# Nanobody variants against a gammaproteobacterial cupin

Target cupin: MSIFHPERLPDLELVGYLHRWCVIPRSRGKNQYLHHILSGDEPVFHDHPWDFRSLILSGGYTEMTPEGPVERNPGDVYDKTATDLHYIATVKPDTWTMIFTGPTIRDWGFQIDGQWIAHEAYENRPLTAITRNGYDHDSM

Starting nanobody binder, numbered sequentially along the chain: QVQLVESGGALVQPGGSLRLSCAASGFTLIFSFVRWYRQAPGKEREWVAGMNQLFSKPSYEDSVKGRFTISRDDARNTVYLQMNSLKPEDTAVYYCNVVNENDYWGQGTQVTVSS

Predicted starting complex, target first:
């Protein structure tokens, strides 16, 4: 049984942005991710390759959606389908979440100037990625 | 096989104490947010206390602060609500709620504070 706290290094570390622990073995089926969120996303709407539930464990953030901003606080839970658009803007200190995903059902991408662009084709800001335990950052 | 079972409710005099338990099986509480709610007759269910199992940072409804303490026992996969200095207005059915990939509710345990 793995205890939460940082004695175990994350399986994926996007330096300065997001740390991810795979709570169960990662697959194209259901996944459970623990996230330490250090900063918000690029302010560009994106979607996901799977449906998911987010549970805010501590801290919190402002979620931007096409319908406007939503404040997400500890204890909040919300569900998204894979095609729902959002991004995370303002992130409070010590923000931790659990993400419960469904199976991978599509590619994902960004909504830019009214057009959807696959994440592979989008020029993201440079981020240093550190992977551990066989984590494949390029698979979904 | 996922179960959530409350216990510990009883009849107690004002000023007394009770300890409620919420035992989970079939999943670990470590990756969950745990809450206690209560519902008095004729009233809506109200939030009492909560904590995530990762950070052990509890929060409480104002009327129970300083009297109630939520805690956990990872080895038993169990969350507790220690209730001290009980008042008649604490009389209610107390429910355990656990949120993770699903939203689980127990069946409730009756607490009655009466002289």
């Amino acid at each position: 049984m793995s205890i939460f706290h940082p004695e175990r290094l994350p399986d994926l570390e996007l330096v300065g942005y997001l740390h991810r622990w795979c709570v169960i073995p990662r697959s194209r089926g259901k996944n459970q991710y623990l996230h330490h969120i250090l900063s918000g996303d690029e302010p560009v709407f994106h979607d996901h390759p799977w449906d998911f539930r987010s549970l805010i464990l501590s801290g919190g953030y402002t979620e931007m959606t096409p319908e406007g901003p939503v404040e997400r606080n500890p204890g909040d839970v919300y569900d998204k389908t894979a095609t729902d658009l959002h991004y995370i803007a303002t992130v409070k200190p010590d923000t931790w979440t659990m993400i419960f995903t469904g199976p991978t059902i599509r590619d994902w991408g960004f909504q830019i100037d009214g057009q959807w662009i696959a994440h592979e084709a989008y020029e993201n800001r440079p981020l240093t990625a550190i992977t551990r335990n066989g984590y494949d950052h390029d698979s979904m | 096989q996922v179960q959530l079972v409350e216990s510990g409710g009883a009849l107690v005099q004002p000023g007394g104490s009770l300890r409620l338990s919420c035992a989970a099986s079939g999943f670990t509480l470590i990756f969950s947010f745990v809450r206690w709610y209560r519902q008095a007759p004729g009233k809506e269910r109200e939030w009492v206390a909560g904590m995530n199992q990762l950070f052990s940072k509890p929060s409480y409804e104002d009327s129970v602060k300083g009297r109630f303490t939520i805690s956990r026992d990872d080895a038993r996969n169990t969350v507790y609500l220690q209730m001290n200095s009980l008042k008649p207005e604490d009389t209610a059915v107390y429910y355990c709620n656990v949120v993770n990939e699903n939203d689980y509710w127990g069946q409730g345990t009756q607490v009655t504070v009466s002289s």

All structures and binding changes described here were computed, not measured.

## Serine 32 to arginine, arginine 35 to lysine, phenylalanine 55 to isoleucine, glutamate 101 to leucine

For these binder mutations, the predicted call was that binding went sharply down from the starting design. No reliable pose emerged. Binder Arg35 had hydrogen-bonded to the backbone of target Gly75, binder Glu101 to target Gln32, and binder Phe55 had rested on target Trp96. Any of the four mutations could have been responsible.

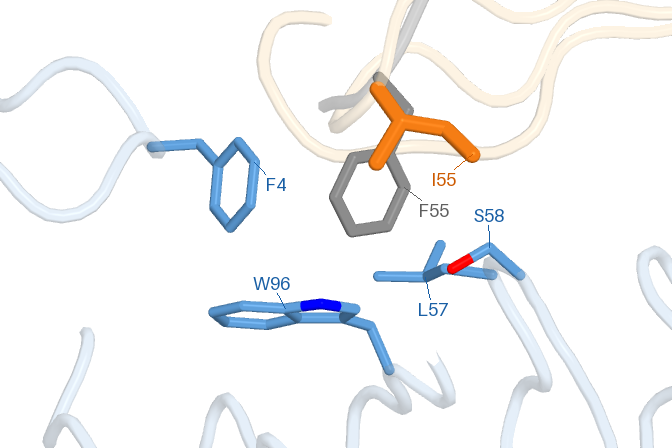
Phenylalanine 55 to isoleucine, overlaid on the earlier pose near target Leu57 and Trp96, with the old side chain gray, the new one orange and target residues blue. Here and below, any dashes link polar atoms that lie close in one sampled model; the description keeps to bonds found in a majority of the models.

## Leucine 54 to phenylalanine, phenylalanine 55 to leucine

Under this CDR2 pair, predicted binding was better, and both mutations were carried forward. Binder Phe54 kept the leucine's contacts with target Phe4 and Leu34, reached Leu57 and Trp96, and made a backbone hydrogen bond to Ser2. Binder residue 55 moved from target Trp96 to Ser58. A ring at 54 plausibly filled this hydrophobic patch better, though the pair shared the credit.

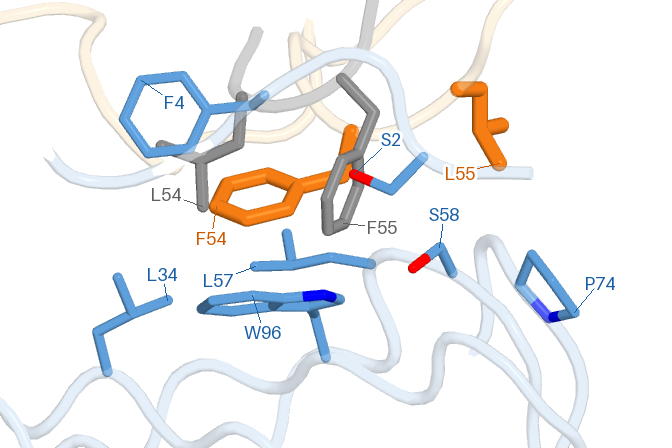
Leucine 54 to phenylalanine and phenylalanine 55 to leucine, with target Phe4, Leu34, Leu57, Ser58 and Trp96.

## Phenylalanine 33 to tyrosine, phenylalanine 54 to valine, asparagine 100 to serine, aspartate 103 to glutamate

Modelled binding strength seemed far lower than for the best design so far, and the placement was uncertain. Valine was probably too short to replace the binder's Phe54 ring. The variant also added a hydroxyl to binder Phe33, which had lain against target Leu55, Ile56, Leu57, Gly75 and Val77, and altered both binder residues that bonded to target Arg53.

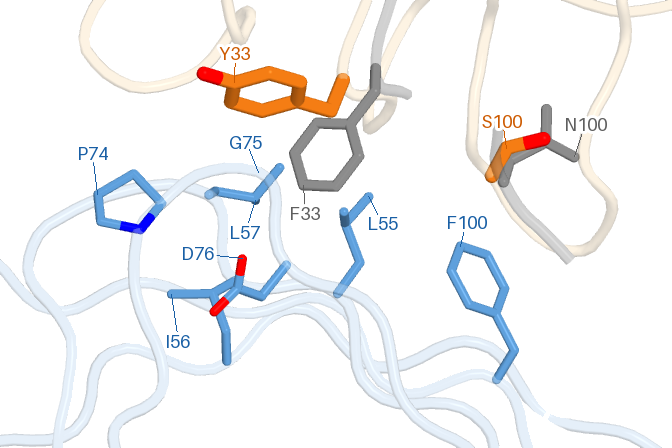
Phenylalanine 33 to tyrosine and asparagine 100 to serine, with target Leu55, Leu57, Gly75 and Phe100.

## Phenylalanine 54 to lysine

Incorporating this mutation was predicted to reduce affinity greatly. Binder Lys54 held no lasting contact where the ring had touched target Phe4, Leu34, Leu57 and Trp96, and binder Phe31 and Leu55 each lost a contact too. The hydrophobic patch apparently had no place for a flexible, charged side chain.

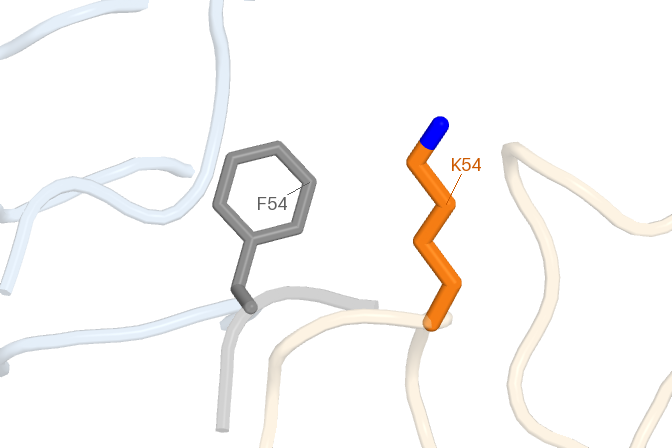
Phenylalanine 54 to lysine, with the old binder overlaid on the new pose and no target residue near enough to draw.

## Phenylalanine 33 to glutamine, asparagine 52 to leucine, glutamate 101 to valine, asparagine 102 to tyrosine

This form of the binder was expected to grip the target far less tightly, and it could not be placed with confidence. Glutamine put a polar group where binder Phe33 had covered a largely nonpolar surface. Leucine lacked the amide of binder Asn52, which had hydrogen-bonded to the backbone of target Leu57. Either mutation might have hurt, as might the two in CDR3.

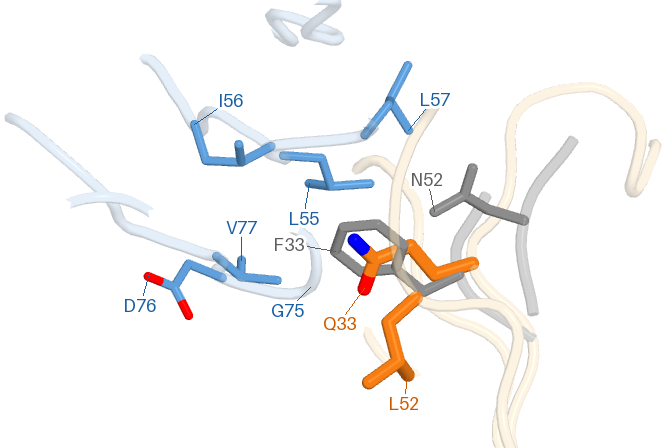
Phenylalanine 33 to glutamine and asparagine 52 to leucine, overlaid on the earlier pose near target Leu55, Leu57 and Val77.

## Phenylalanine 33 to tyrosine, phenylalanine 54 to valine, asparagine 100 to threonine, asparagine 102 to aspartate

The computed call was that binding fell steeply, with no dependable pose. Binder Tyr33 and Val54 recurred, this time with Asp103 intact, so keeping the target Arg53 salt-bridge partner was not enough. The missing ring at 54 remained a suspect.

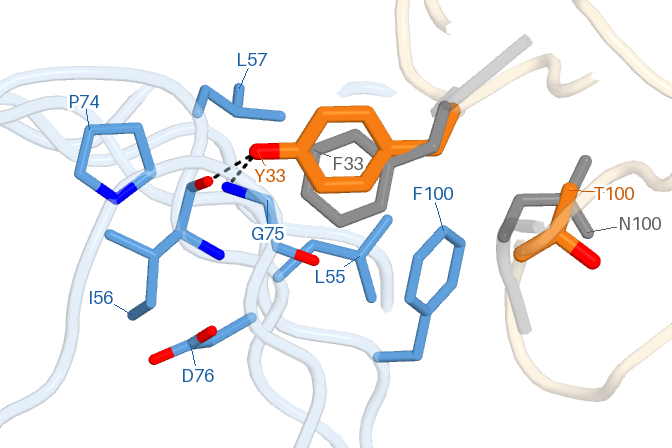
Phenylalanine 33 to tyrosine and asparagine 100 to threonine, with target Leu55, Leu57, Gly75 and Phe100.

## Phenylalanine 31 to asparagine, glutamine 53 to methionine, phenylalanine 54 to valine, asparagine 100 to threonine

Under these mutations, modelled binding was much worse, and the binder found no convincing position. Its Phe31 in CDR1 had covered target Phe4, Val23, Leu34 and Met98, next to Phe54. Removing both rings probably stripped much of the hydrophobic contact.

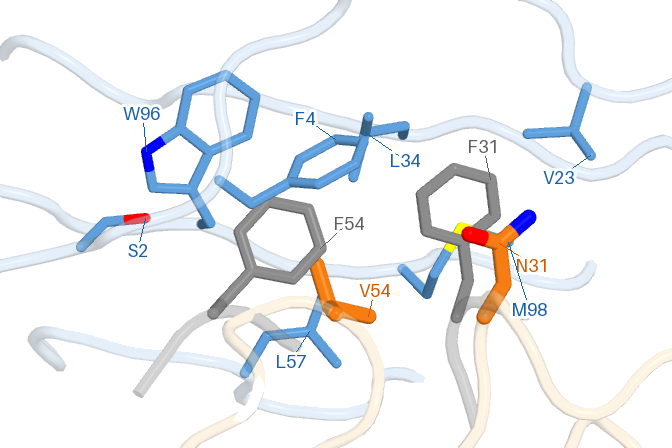
Phenylalanine 54 to valine and phenylalanine 31 to asparagine, overlaid on the earlier pose near target Phe4, Leu34, Trp96 and Met98.

## Phenylalanine 33 to leucine, asparagine 100 to tyrosine

Predicted binding strength seemed about level with the best design so far, and the pair was not kept. Binder Leu33 retained target Leu55 and Gly75 but gave up Ile56, Leu57 and Val77. Binder Tyr100 added a hydrogen bond to target Gln32 and packing against Gln32 and Met98. A loss and a gain may have cancelled.

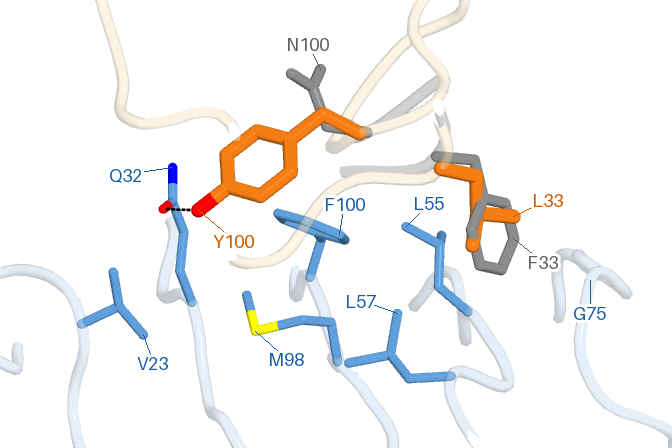
Phenylalanine 33 to leucine and asparagine 100 to tyrosine, with target Gln32, Leu55, Gly75, Met98 and Phe100.

## Aspartate 103 to serine

Incorporating this CDR3 mutation was expected to reduce affinity. Binder Asp103 had formed a salt bridge with target Arg53, whereas the neutral serine only grazed it. Losing that charge pair was the likely cause.

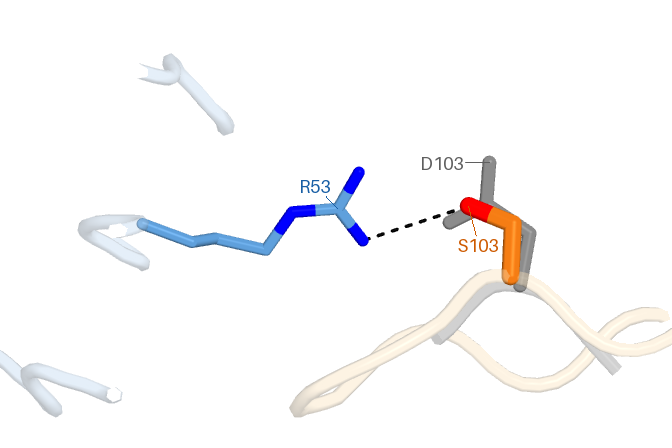
Aspartate 103 to serine, with target Arg53.

## Asparagine 100 to tyrosine

The Tyr100 form of the binder was predicted to grip the target far more tightly, and it became the best design so far. Like asparagine, tyrosine bonded through its backbone to target Arg53 and leaned on target Phe100. It also packed against target Met98 and Gln32 and hydrogen-bonded to the latter, so a ring with a polar tip seemed to suit this mixed surface. The gain came despite the loss of binder Arg35's bond to target Gly75, and it suggested that Leu33 had masked the benefit earlier.

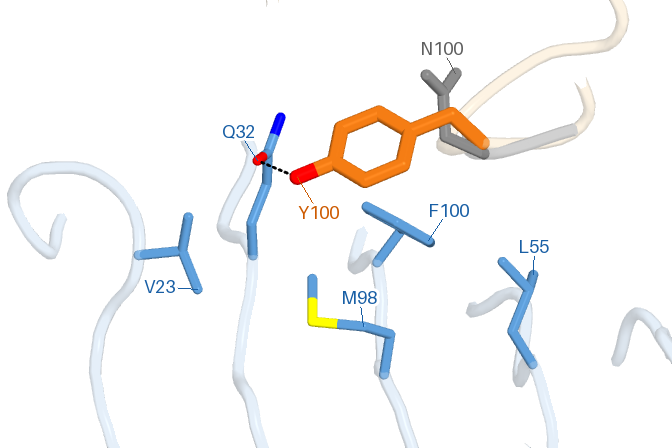
Asparagine 100 to tyrosine, with target Gln32, Met98 and Phe100.

## Proline 58 to lysine

Here the predicted call was a large drop in binding. Neither side chain at binder position 58 touched the target consistently, so the contacts did not explain the result. Proline may have helped hold the shape of CDR2.

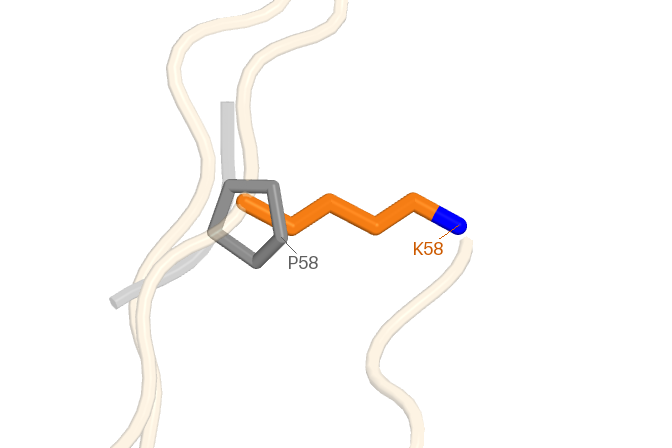
Proline 58 to lysine, with no target residue near enough to draw.

## Phenylalanine 31 to asparagine, phenylalanine 54 to valine, tyrosine 100 to threonine, asparagine 102 to aspartate

Under this combination, computed binding was far worse, with no trustworthy pose. Three binder rings that had covered target Phe4, Leu34, Trp96, Met98 and Phe100 gave way to small side chains, which presumably could not span that surface.

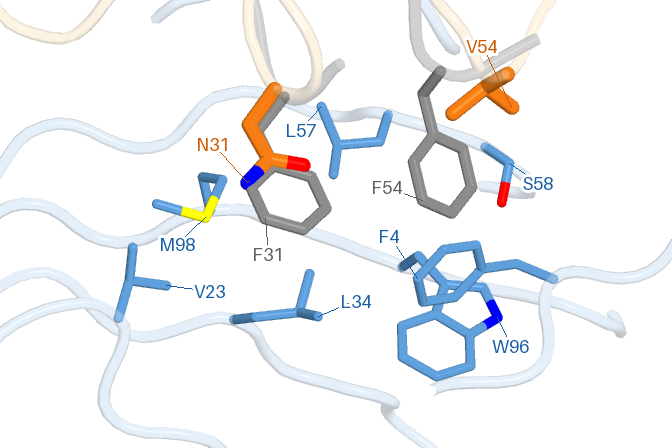
Phenylalanine 54 to valine and phenylalanine 31 to asparagine, overlaid on the earlier pose near target Phe4, Leu34, Trp96 and Met98.

## Isoleucine 30 to serine, glutamine 53 to methionine, serine 56 to glycine, asparagine 102 to glutamate

Predicted binding strength seemed higher than for the best design so far, and all four mutations were carried forward. The new binder residues at 30, 53 and 56 made no stable target contact, and Glu102 only brushed target Arg53, as asparagine had. Binder Phe31 gained target Leu57. Subtle loop adjustments or extra negative charge near that arginine may have helped, but the contacts offered no clear explanation.

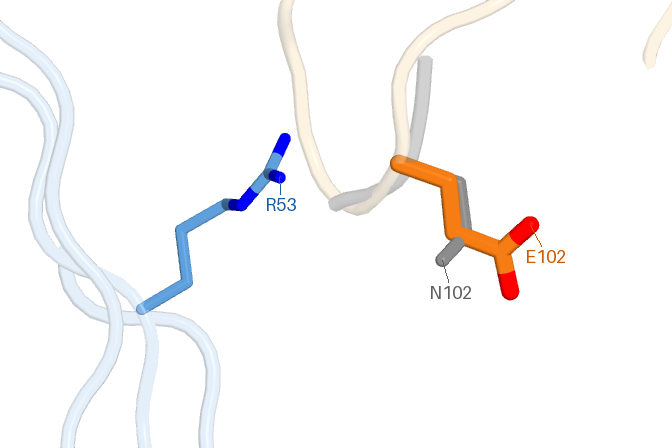
Asparagine 102 to glutamate, with target Arg53.

## Serine 32 to glycine, phenylalanine 54 to leucine

Incorporating this pair was predicted to cut affinity sharply. Binder Leu54 still reached target Phe4, Leu57 and Trp96 but lost Ser58. Elsewhere, binder Phe31 left target Leu57, binder Val99 left target Val77, and the Arg53 salt bridge broke. Leucine may have filled the patch less well, while glycine may have loosened CDR1.

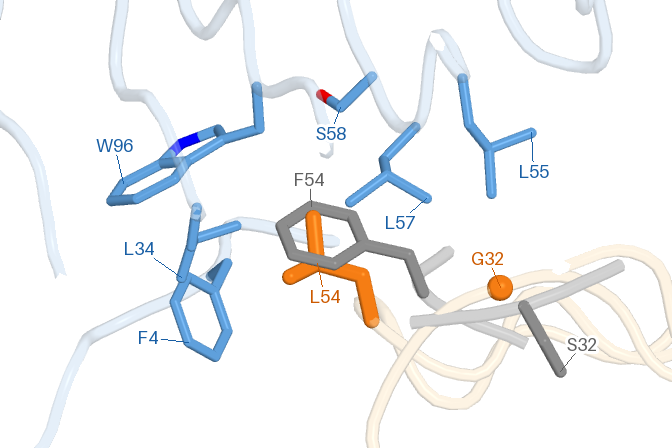
Phenylalanine 54 to leucine and serine 32 to glycine, with target Phe4, Leu55, Leu57, Ser58 and Trp96.

## Asparagine 52 to serine

The Ser52 form of the binder was modelled as gripping the target less tightly. Asparagine's hydrogen bond to the backbone of target Leu57 disappeared, probably because serine was too short to reach. Binder Val99 also lost target Leu55.

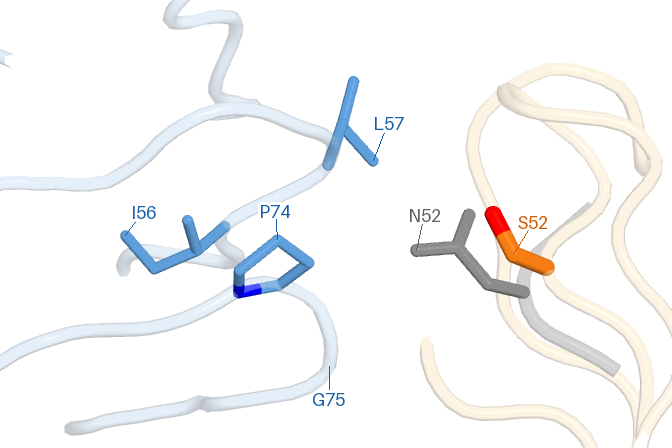
Asparagine 52 to serine, with target Ile56 and Leu57.

## Phenylalanine 33 to leucine, valine 99 to isoleucine

The computed call for this pair was that binding stayed roughly flat, so it was not adopted. Binder Leu33 kept target Leu55 and Gly75 but lost Leu57, and binder Ile99 kept target Val77 but lost Leu55. Either Leu33 cost little in this background or Ile99 compensated for it.

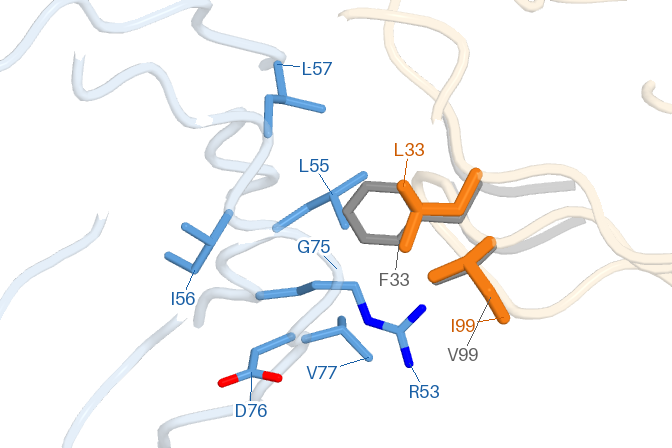
Phenylalanine 33 to leucine and valine 99 to isoleucine, with target Leu55, Leu57, Gly75 and Val77.

## Tyrosine 100 to proline

Under this mutation, predicted binding was far worse. The pose shifted, and although binder Pro100 kept the backbone bond to target Arg53 and packed on Arg53, Val77 and Phe100, it lost Gln32 and Met98. Binder Asp103's salt bridge also broke. Proline probably both lacked the tyrosine's reach and constrained CDR3.

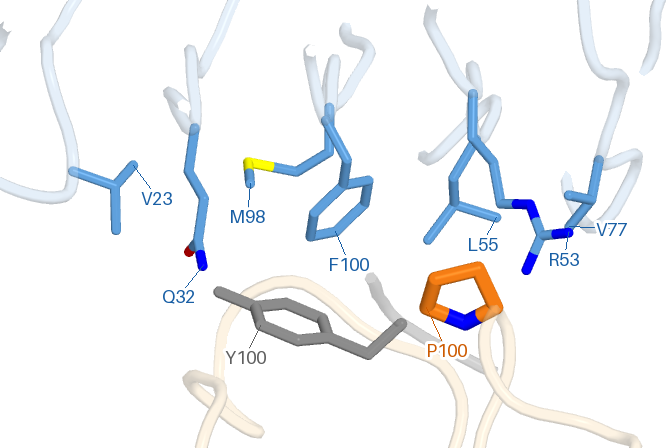
Tyrosine 100 to proline, with target Gln32, Arg53, Val77, Met98 and Phe100.

## Phenylalanine 31 to tyrosine, phenylalanine 54 to isoleucine, tyrosine 100 to glycine, glutamate 102 to methionine

Modelled binding strength seemed far lower than for the best design so far. Binder Gly100 retained only the backbone bond to target Arg53, and binder Ile54 lost target Ser58. Binder Tyr31 traded target Leu57 for Val23, while Met102 stayed peripheral. The missing rings at 54 and 100 were the likeliest causes.

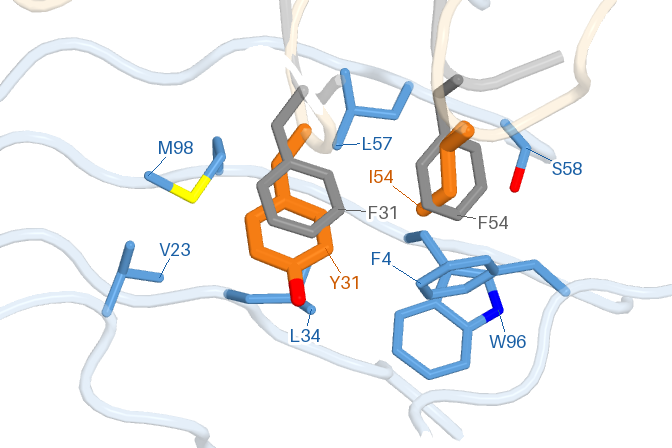
Phenylalanine 31 to tyrosine and phenylalanine 54 to isoleucine, with target Phe4, Val23, Leu34, Leu57 and Trp96.

## The final design and what the predictions favored

The best design overall carried Ser30, Met53, Phe54, Leu55, Gly56, Tyr100 and Glu102. It had a confidently modelled interface and was predicted to bind far better than the start.

Final nanobody: QVQLVESGGALVQPGGSLRLSCAASGFTLSFSFVRWYRQAPGKEREWVAGMNMFLGKPSYEDSVKGRFTISRDDARNTVYLQMNSLKPEDTAVYYCNVVYEEDYWGQGTQVTVSS

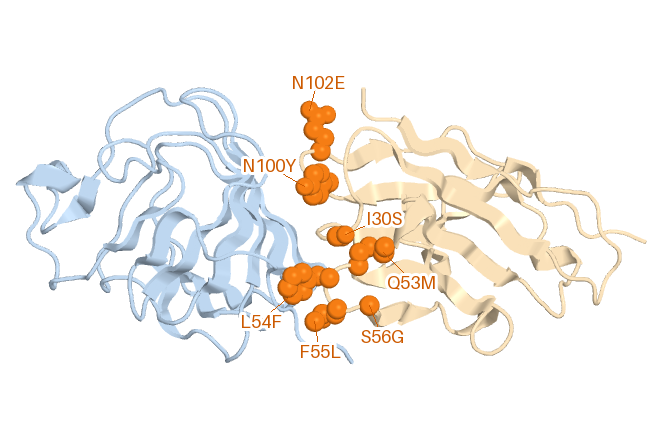
The final complex, with the target pale blue, the binder pale orange and side chains that differ from the start as orange spheres.

The predictions favored aromatic coverage of the target's hydrophobic strand residues and nearby Phe4. The clearest preferences were for binder Phe54 against target Phe4, Leu57 and Trp96, and binder Tyr100 against target Met98 and Phe100 with a hydrogen bond to Gln32. Binder Phe31, Phe33 and Val99 completed the nonpolar contact. None was mutated alone, but leucine at 33 and isoleucine at 99 were tolerated together.

Two polar contacts also appeared worth keeping: the amide of binder Asn52 at the backbone of target Leu57, and the negative charge of binder Asp103 opposite target Arg53. The predictions argued against charged or smaller residues at binder position 54, proline or very small residues at 100, and lysine in place of Pro58. They also discouraged replacing several interface residues at once, whereas a set of peripheral mutations had improved predicted binding.